A lysine, long and positively charged, stands out from a largely greasy patch of strands and loops. That patch is our site, on a T9SS C-terminal target domain-containing protein from Ignavibacteria, and our binder is a nanobody.

The target reads: MQFEFALEQNYPNPFNPVTTINFTLPNVGTTHELSQQAKLTVYNLLGQEVRTLVNEAKPAGSYQIQFDASDLPSGIYFYSLTYGNHIQTRKLALLK

The starting nanobody reads: QVQLVESGGRLVQTGGSLRLSCAASGDTSSVDVYGWFRQAPGKEREFVAAIDGDDDRAYYADSVAGRFTISRDNAKNTVALQMNSLKPEDTAIYYCAAFIPIRPAKFQIYWGQGTQVTVSS

Here is the predicted structure of the unmutated complex.
Amino acid sequence: MQFEFALEQNYPNPFNPVTTINFTLPNVGTTHELSQQAKLTVYNLLGQEVRTLVNEAKPAGSYQIQFDASDLPSGIYFYSLTYGNHIQTRKLALLK
Amino acid sequence: QVQLVESGGRLVQTGGSLRLSCAASGDTSSVDVYGWFRQAPGKEREFVAAIDGDDDRAYYADSVAGRFTISRDNAKNTVALQMNSLKPEDTAIYYCAAFIPIRPAKFQIYWGQGTQVTVSS
């Protein structure tokens, strides 16, 4: 199975107060499936971490998580996915 | 490599209106979000308004929603904050900000110098 690193735009966006984030973690090795640390973090516009959605070892594959932002104020946030040397950041918008 | 210069802050009476302007220069095509923040004496800097650089959709803190409007003039690389129905609690230094995503997974925040808004009772 071949997976490529991808962080998808959250849906719905804007959202209130729950959104779904899909991402894909790539194969790292050639033959044996290995897990690497996956970290998915949400930041406010001041650069402060407001939520860690994923912080655990994960094998290559496709994943879906929900982000419940009911405790956060309306605004624009950034979410960033790290896996090995792969990294991607996108913005999302909470409109309560 | 973005420079931001705010202007328009002054003393106004409660219930008054004021328009702040932010001139952006440098590598402005990379800006993902423009924002306005404010900081009152003895308080932390707080979010006021943001405008998405891609679709110009605007977002506001609950405390200013319905009273303030953020807007862009792409031709002049300016971002404005129209402030209506001003209250004494709106008194603060207002900062313009630009947010540019950078590798590997961070964003660079560029700040202006700030402009003082004082709302008298």
């Amino acid at each position: 199975m071949q997976f490529e690193f991808a962080l998808e735009q959250n849906y719905p966006n804007p959202f209130n107060p729950v959104t779904t984030i899909n991402f894909t973690l790539p194969n790292v090795g050639t033959t044996h499936e290995l897990s690497q640390q996956a970290k998915l973090t949400v930041y406010n516009l001041l650069g402060q971490e407001v939520r860690t959605l994923v912080n655990e070892a994960k094998p290559a594959g496709s994943y879906q998580i929900q982000f419940d932002a009911s405790d956060l104020p309306s605004g624009i946030y950034f979410y960033s996915l790290t896996y090995g040397n792969h990294i991607q950041t996108r913005k999302l918008a909470l409109l309560k | 490599q973005v420079q931001l210069v705010e202007s328009g802050g002054r003393l106004v009476q409660t219930g008054g209106s004021l328009r702040l302007s932010c001139a952006a220069s440098g590598d402005t095509s990379s800006v993902d979000v423009y924002g306005w923040f404010r900081q009152a004496p003895g308080k932390e800097r707080e979010f006021v308004a943001a405008i998405d650089g891609d679709d110009d959709r605007a977002y506001y803190a609950d405390s200013v929603a319905g009273r303030f409007t953020i807007s862009r003039d792409n031709a002049k690389n300016t971002v404005a904050l129209q402030m209506n129905s001003l209250k004494p609690e709106d008194t603060a230094i207002y900062y313009c900000a630009a947010f540019i995503p950078i590798r590997p997974a961070k964003f660079q925040i560029y700040w202006g110098q700030g402009t003082q808004v004082t709302v008298s009772s």

Every complex here is a computed structure, and every verdict on binding is a prediction drawn from it, not a measurement. Numbering runs sequentially along each chain, not by an antibody scheme. Each design makes its changes to the best nanobody so far, which we call the template.

## Positions 54 and 57

Would D54W with R57I disrupt binding? Yes, binding is predicted to suffer. In CDR2, Asp54 forms a salt bridge with the target's Lys91, and Arg57 rests against its Pro14. Tryptophan only grazes the lysine, and isoleucine finds no steady partner. Either loss could matter, and we keep the template.

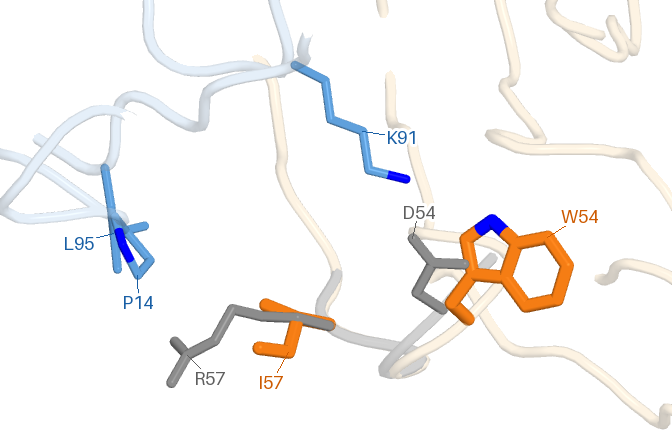
D54W and R57I near Pro14, Lys91 and Leu95, with old side chains gray, new ones orange and target residues blue. Dashes in these pictures mark polar contacts in a single prediction; only those that persist from model to model count as bonds in the text.

## Positions 54 and 109

How do D54T and I109Y alter recognition? In the model, hardly at all, so the template stays. Threonine gives up the salt bridge, while tyrosine in CDR3 trades Ile109's packing on the target's Leu46 for glancing contacts around that loop. Perhaps the charge at 54 is dispensable.

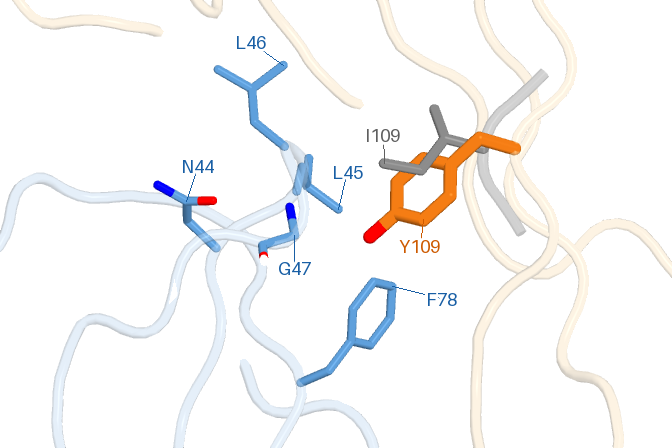
I109Y beside the target's Asn44 to Gly47 and Phe78.

## Positions 32 and 33

What do D32H and V33A, both in CDR1, do for binding? They are predicted to impair it, and are dropped. Histidine keeps Asp32's backbone hydrogen bond to the target's Lys91 but loses the salt bridge and packing. Alanine scarcely reaches the target's Ile76, which valine covers, and the binder's Asp52 stops packing on Lys91. We cannot apportion the blame.

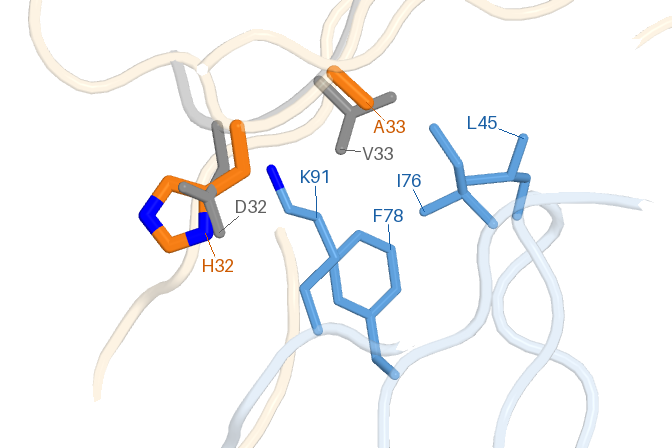
D32H and V33A with the target's Leu45, Ile76, Phe78 and Lys91.

## Position 99

Does F99H make the nanobody bind better? Yes, predicted binding goes up. Phe99, in CDR3, packs on the target's Leu45. Histidine does too, but also hydrogen-bonds to that residue's backbone and reaches the target's Phe78, while the binder's Val33 gains contact with Leu45. A smaller, more polar ring seems to fit this spot better. This becomes the template.

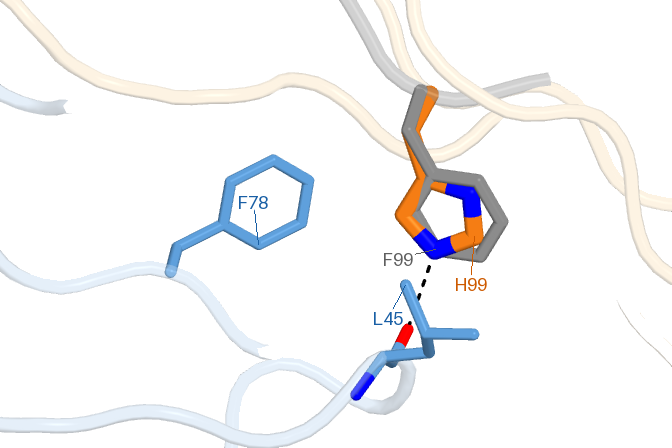
F99H against the target's Leu45 and Phe78.

## Positions 33 and 54

Would V33A with D54E upset binding? Yes, it is predicted to weaken, so neither is kept. Glutamate preserves the salt bridge to the target's Lys91, but alanine holds only Ile76 where valine also holds Leu45. Both designs with Ala33 fall behind, which suggests it is too small, though it never appears alone.

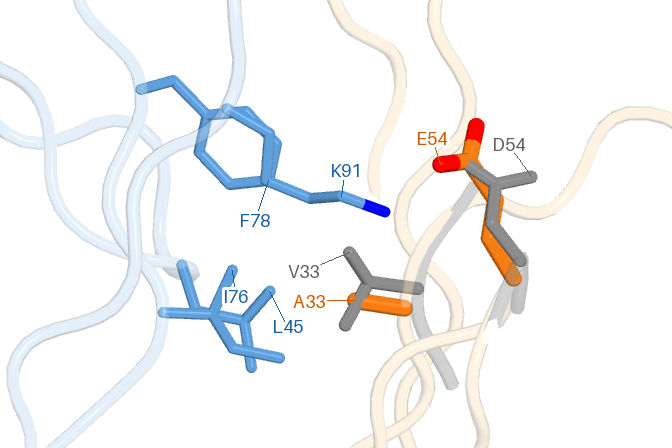
V33A and D54E with the target's Leu45, Ile76, Phe78 and Lys91.

## Positions 106 and 109

How do K106G and I109L, in CDR3, affect recognition? Modelled recognition improves, and both join the template. Lys106 has no steady contact, and glycine merely brushes the target's Thr89. Leucine packs on the target's Leu46 just as isoleucine does. These contacts do not explain the gain.

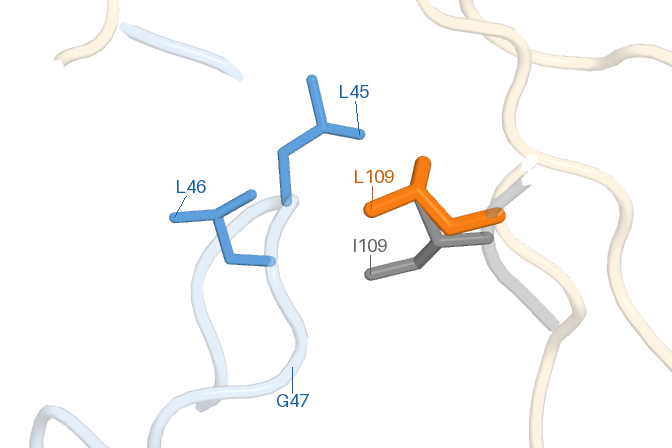
I109L beside the target's Leu45, Leu46 and Gly47.

## Positions 105 and 107

In brief, what about A105G with F107W? Predicted binding improves, and we carry both forward. In CDR3, Ala105 packs on the target's Ile87, whereas glycine makes a backbone hydrogen bond to its Thr89. The larger ring at 107 shifts from the target's Leu46 and Gly47 to Tyr43 and Gly47, and the binder's Val33 picks up Phe78. Glycine may let the loop approach the strand while tryptophan spans more surface, but their shares are unknown.

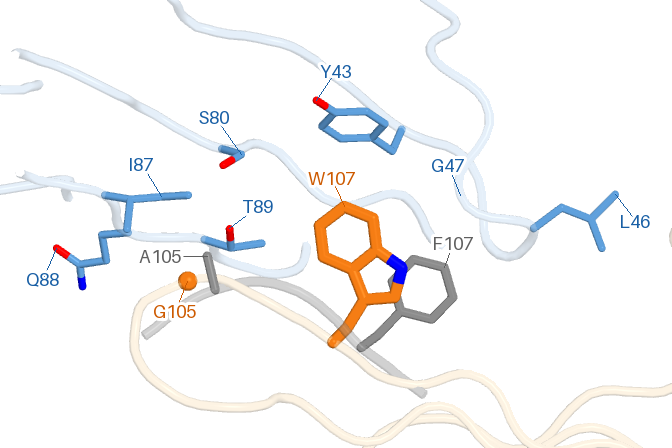
A105G and F107W near the target's Tyr43, Leu46, Gly47, Ile87 and Thr89.

## Position 33

Does V33L tighten binding? No, it is predicted to bind far worse, and valine stays. Valine sits among the target's Leu45, Ile76 and Phe78. Leucine loses Phe78, and the binder's His99 loses Leu45. Leucine is just as suitably greasy, so the trouble is probably shape: a longer side chain crowds a snug space.

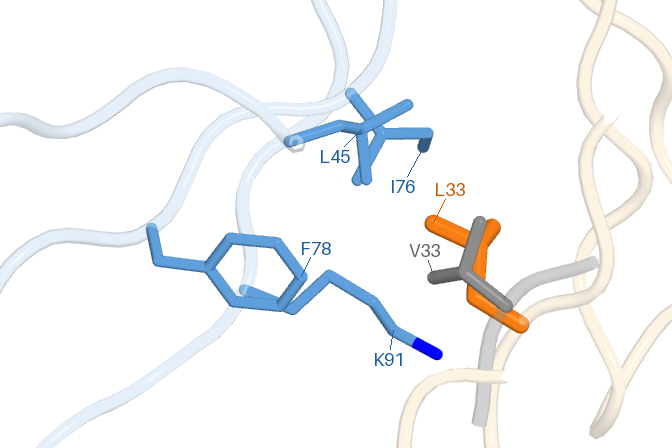
V33L among the target's Leu45, Ile76, Phe78 and Lys91.

## Positions 33 and 109

Would V33F with L109M disturb binding? Yes, severely, by prediction, and both are discarded. Phenylalanine keeps valine's partners, yet the binder's His99 again comes off the target's Leu45. Methionine at 109 moves from the target's Leu46 to Leu45. Crowding at 33 is a plausible cause, although methionine may contribute.

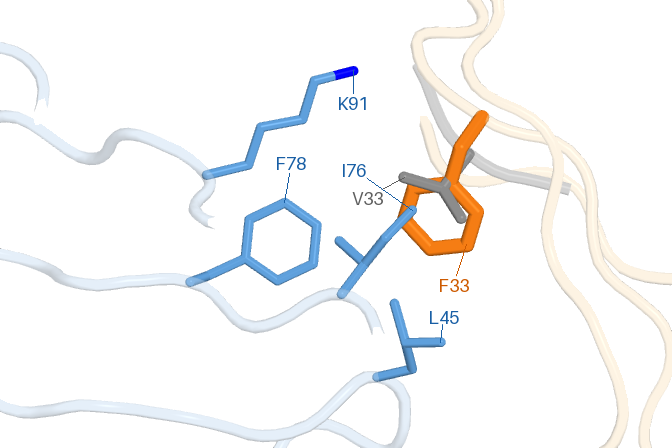
V33F among the target's Leu45, Ile76, Phe78 and Lys91.

## Positions 99 and 104

How do H99F and P104L change recognition? It is modelled as much worse, so the template holds. Phenylalanine still packs on the target's Leu45 and Phe78, but leucine in CDR3 barely reaches Ile87, where proline packs. The binder's Val33 loses Phe78 and its Leu109 loses Leu46, although Asp32 regains a salt bridge to Lys91. This fits the earlier preference for histidine, but removing proline may also loosen the loop.

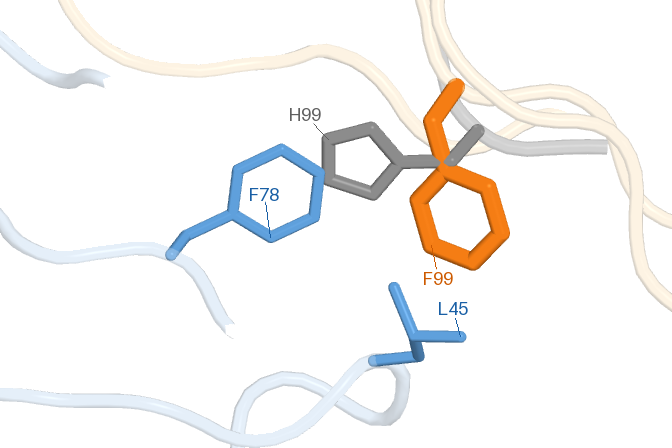
H99F against the target's Leu45 and Phe78.

## Positions 54 and 59

What do D54G and Y59E mean for binding? A large predicted loss, and neither is kept. Glycine abandons the target's Lys91. Tyr59, in CDR2, lies across the target's Gly75, Ile76, Ala93 and Leu95, and glutamate retains only Gly75 and Ile76. Since Thr54 seems tolerated, suspicion falls on putting a charge against this nonpolar surface.

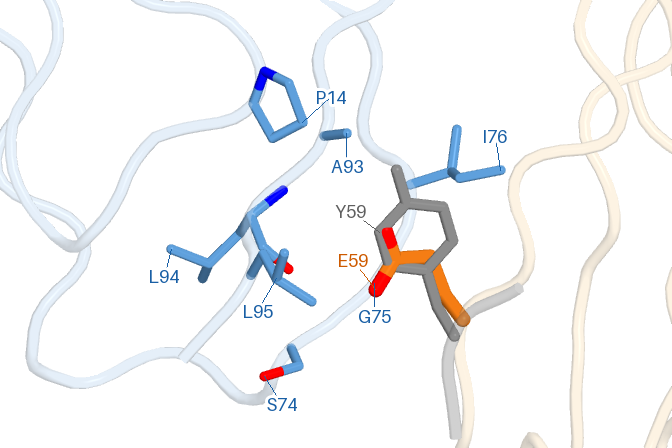
Y59E over the target's Gly75, Ile76, Ala93 and Leu95.

## Positions 33 and 52

Do V33Y and D52N give better binding? No, the prediction is far worse, and the template stays. Tyrosine hydrogen-bonds to the backbone of the target's Leu45 but loses Ile76, and the binder's His99 once more loses Leu45. In CDR2, asparagine reduces Asp52's salt bridge and packing with the target's Lys91 to a hydrogen bond. Both bulk and lost charge may count.

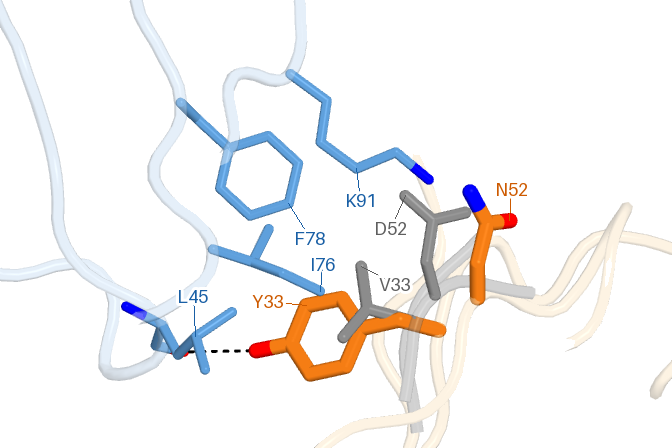
V33Y and D52N with the target's Leu45, Ile76, Phe78 and Lys91.

## Position 59

Would Y59D disrupt binding? Yes, predicted binding falls sharply, so tyrosine remains. Of the ring's partners on the target, aspartate keeps only Gly75, and the binder's Arg57 also slips off Pro14. This single change shows that position 59 matters, probably because a short acid cannot cover a broad greasy patch.

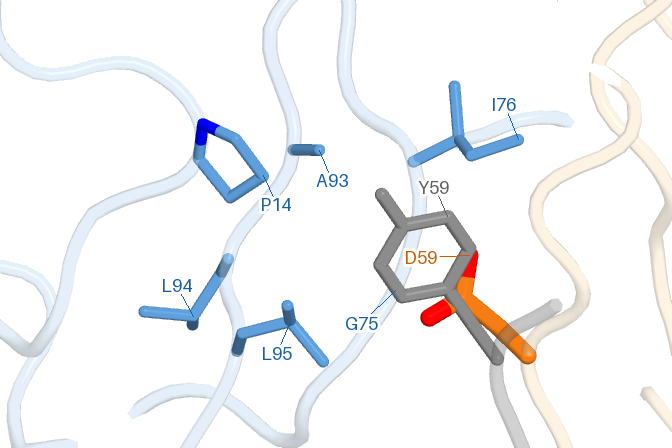
Y59D near the target's Pro14, Gly75, Ile76, Ala93 and Leu95.

## Positions 52 and 99

How do D52Q and H99R alter recognition? It is predicted to worsen greatly, and both are dropped. The template pairs Asp52 with the target's Lys91 and sets His99 on Leu45 and Phe78. The variant cannot be placed reliably, so we have no new contacts to read. Losing the acid or burying a long, charged arginine could each be responsible.

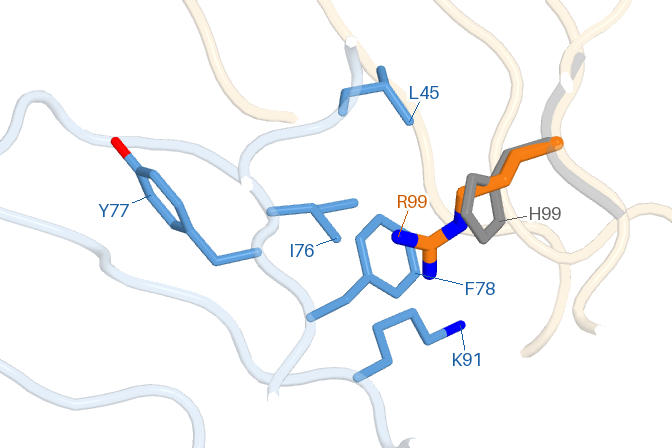
H99R, with the variant laid onto the template's pose, near the target's Leu45, Ile76, Phe78 and Lys91.

## Positions 101 and 109

And P101I with L109T? Predicted binding improves, giving a new template. Pro101, in CDR3, has no steady partner, but isoleucine packs on the target's Phe78, Thr89, Arg90 and Lys91. Threonine lets go of the target's Leu46 and only grazes Leu45. Meanwhile, the binder's framework Arg45 and Phe47 settle on Leu46 and Leu45 respectively, and its Trp107 gains Phe78. Isoleucine's new packing is the likeliest cause, though it is not tested alone.

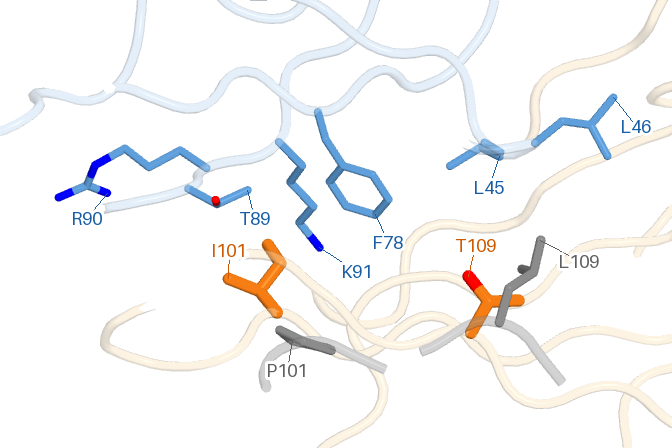
P101I and L109T with the target's Leu45, Leu46, Phe78 and Thr89 to Lys91.

## Positions 100 and 107

Do I100V and W107F strengthen binding? No, predicted binding stays about the same, as does the template. Neither residue at 100, in CDR3, steadily touches the target. Phenylalanine keeps tryptophan's hold on the target's Tyr43 and Phe78, swapping Thr89 for Gly47, while the binder's Ile101 loses Lys91. Either aromatic ring appears to serve.

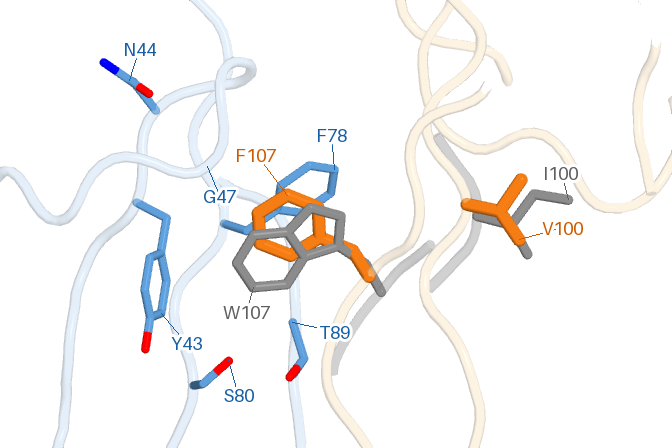
W107F and I100V near the target's Tyr43, Gly47, Phe78 and Thr89.

## Positions 54 and 99

Would D54Q with H99M disrupt binding? No, it looks undisturbed in the model, and the template stands. Glutamine replaces the salt bridge to the target's Lys91 with a hydrogen bond, and methionine packs on Leu45 and Phe78 as histidine does. So fit at 99 may matter more than hydrogen bonding.

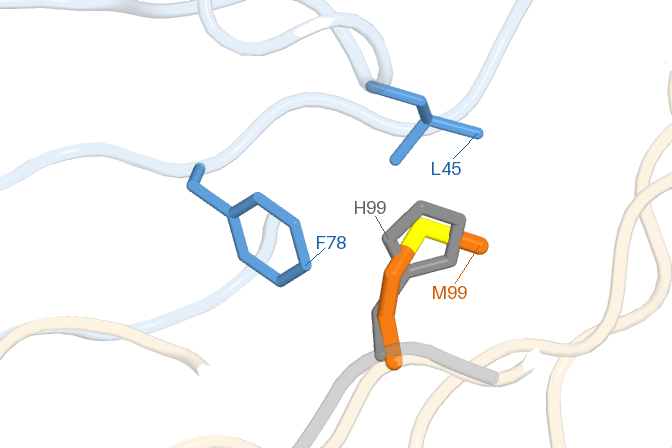
H99M against the target's Leu45 and Phe78.

## What this target wants

Which design is best overall? The one that adds P101I and L109T. Relative to the start it carries F99H, P101I, A105G, K106G, F107W and I109T, all in CDR3, and it is predicted to bind far better, with a confidently modelled interface.

Its sequence is: QVQLVESGGRLVQTGGSLRLSCAASGDTSSVDVYGWFRQAPGKEREFVAAIDGDDDRAYYADSVAGRFTISRDNAKNTVALQMNSLKPEDTAIYYCAAHIIIRPGGWQTYWGQGTQVTVSS

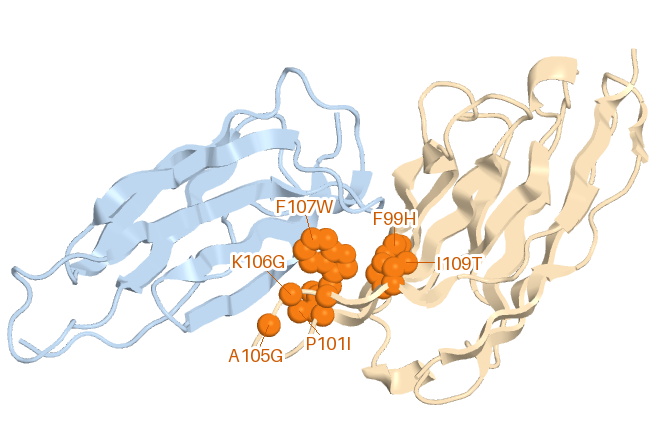
The final complex, with the target pale blue, the binder pale orange and side chains that differ from the start as orange spheres.

The predictions favor a close fit around the target's Leu45, Ile76 and Phe78. That means valine at binder position 33 and histidine, or perhaps methionine, at 99. The framework's Phe37, Arg45, Phe47 and Trp111 enclose the target's Leu45 and Leu46, and Tyr59 supplies a broad ring over its Ile76, Ala93 and Leu95.

In CDR3, they favor isoleucine at 101, glycine at 105 to bond with the target's Thr89, and an aromatic at 107, though these are judged only in paired changes. Positions 54 and 109 look more forgiving. Asp52 is worth keeping opposite the target's Lys91, with the same caveat, as is the backbone hydrogen bond from Asp32.

What should we avoid? The predictions argue against anything larger than valine at 33 and against an acid at 59, and less firmly against alanine at 33 and phenylalanine or arginine at 99.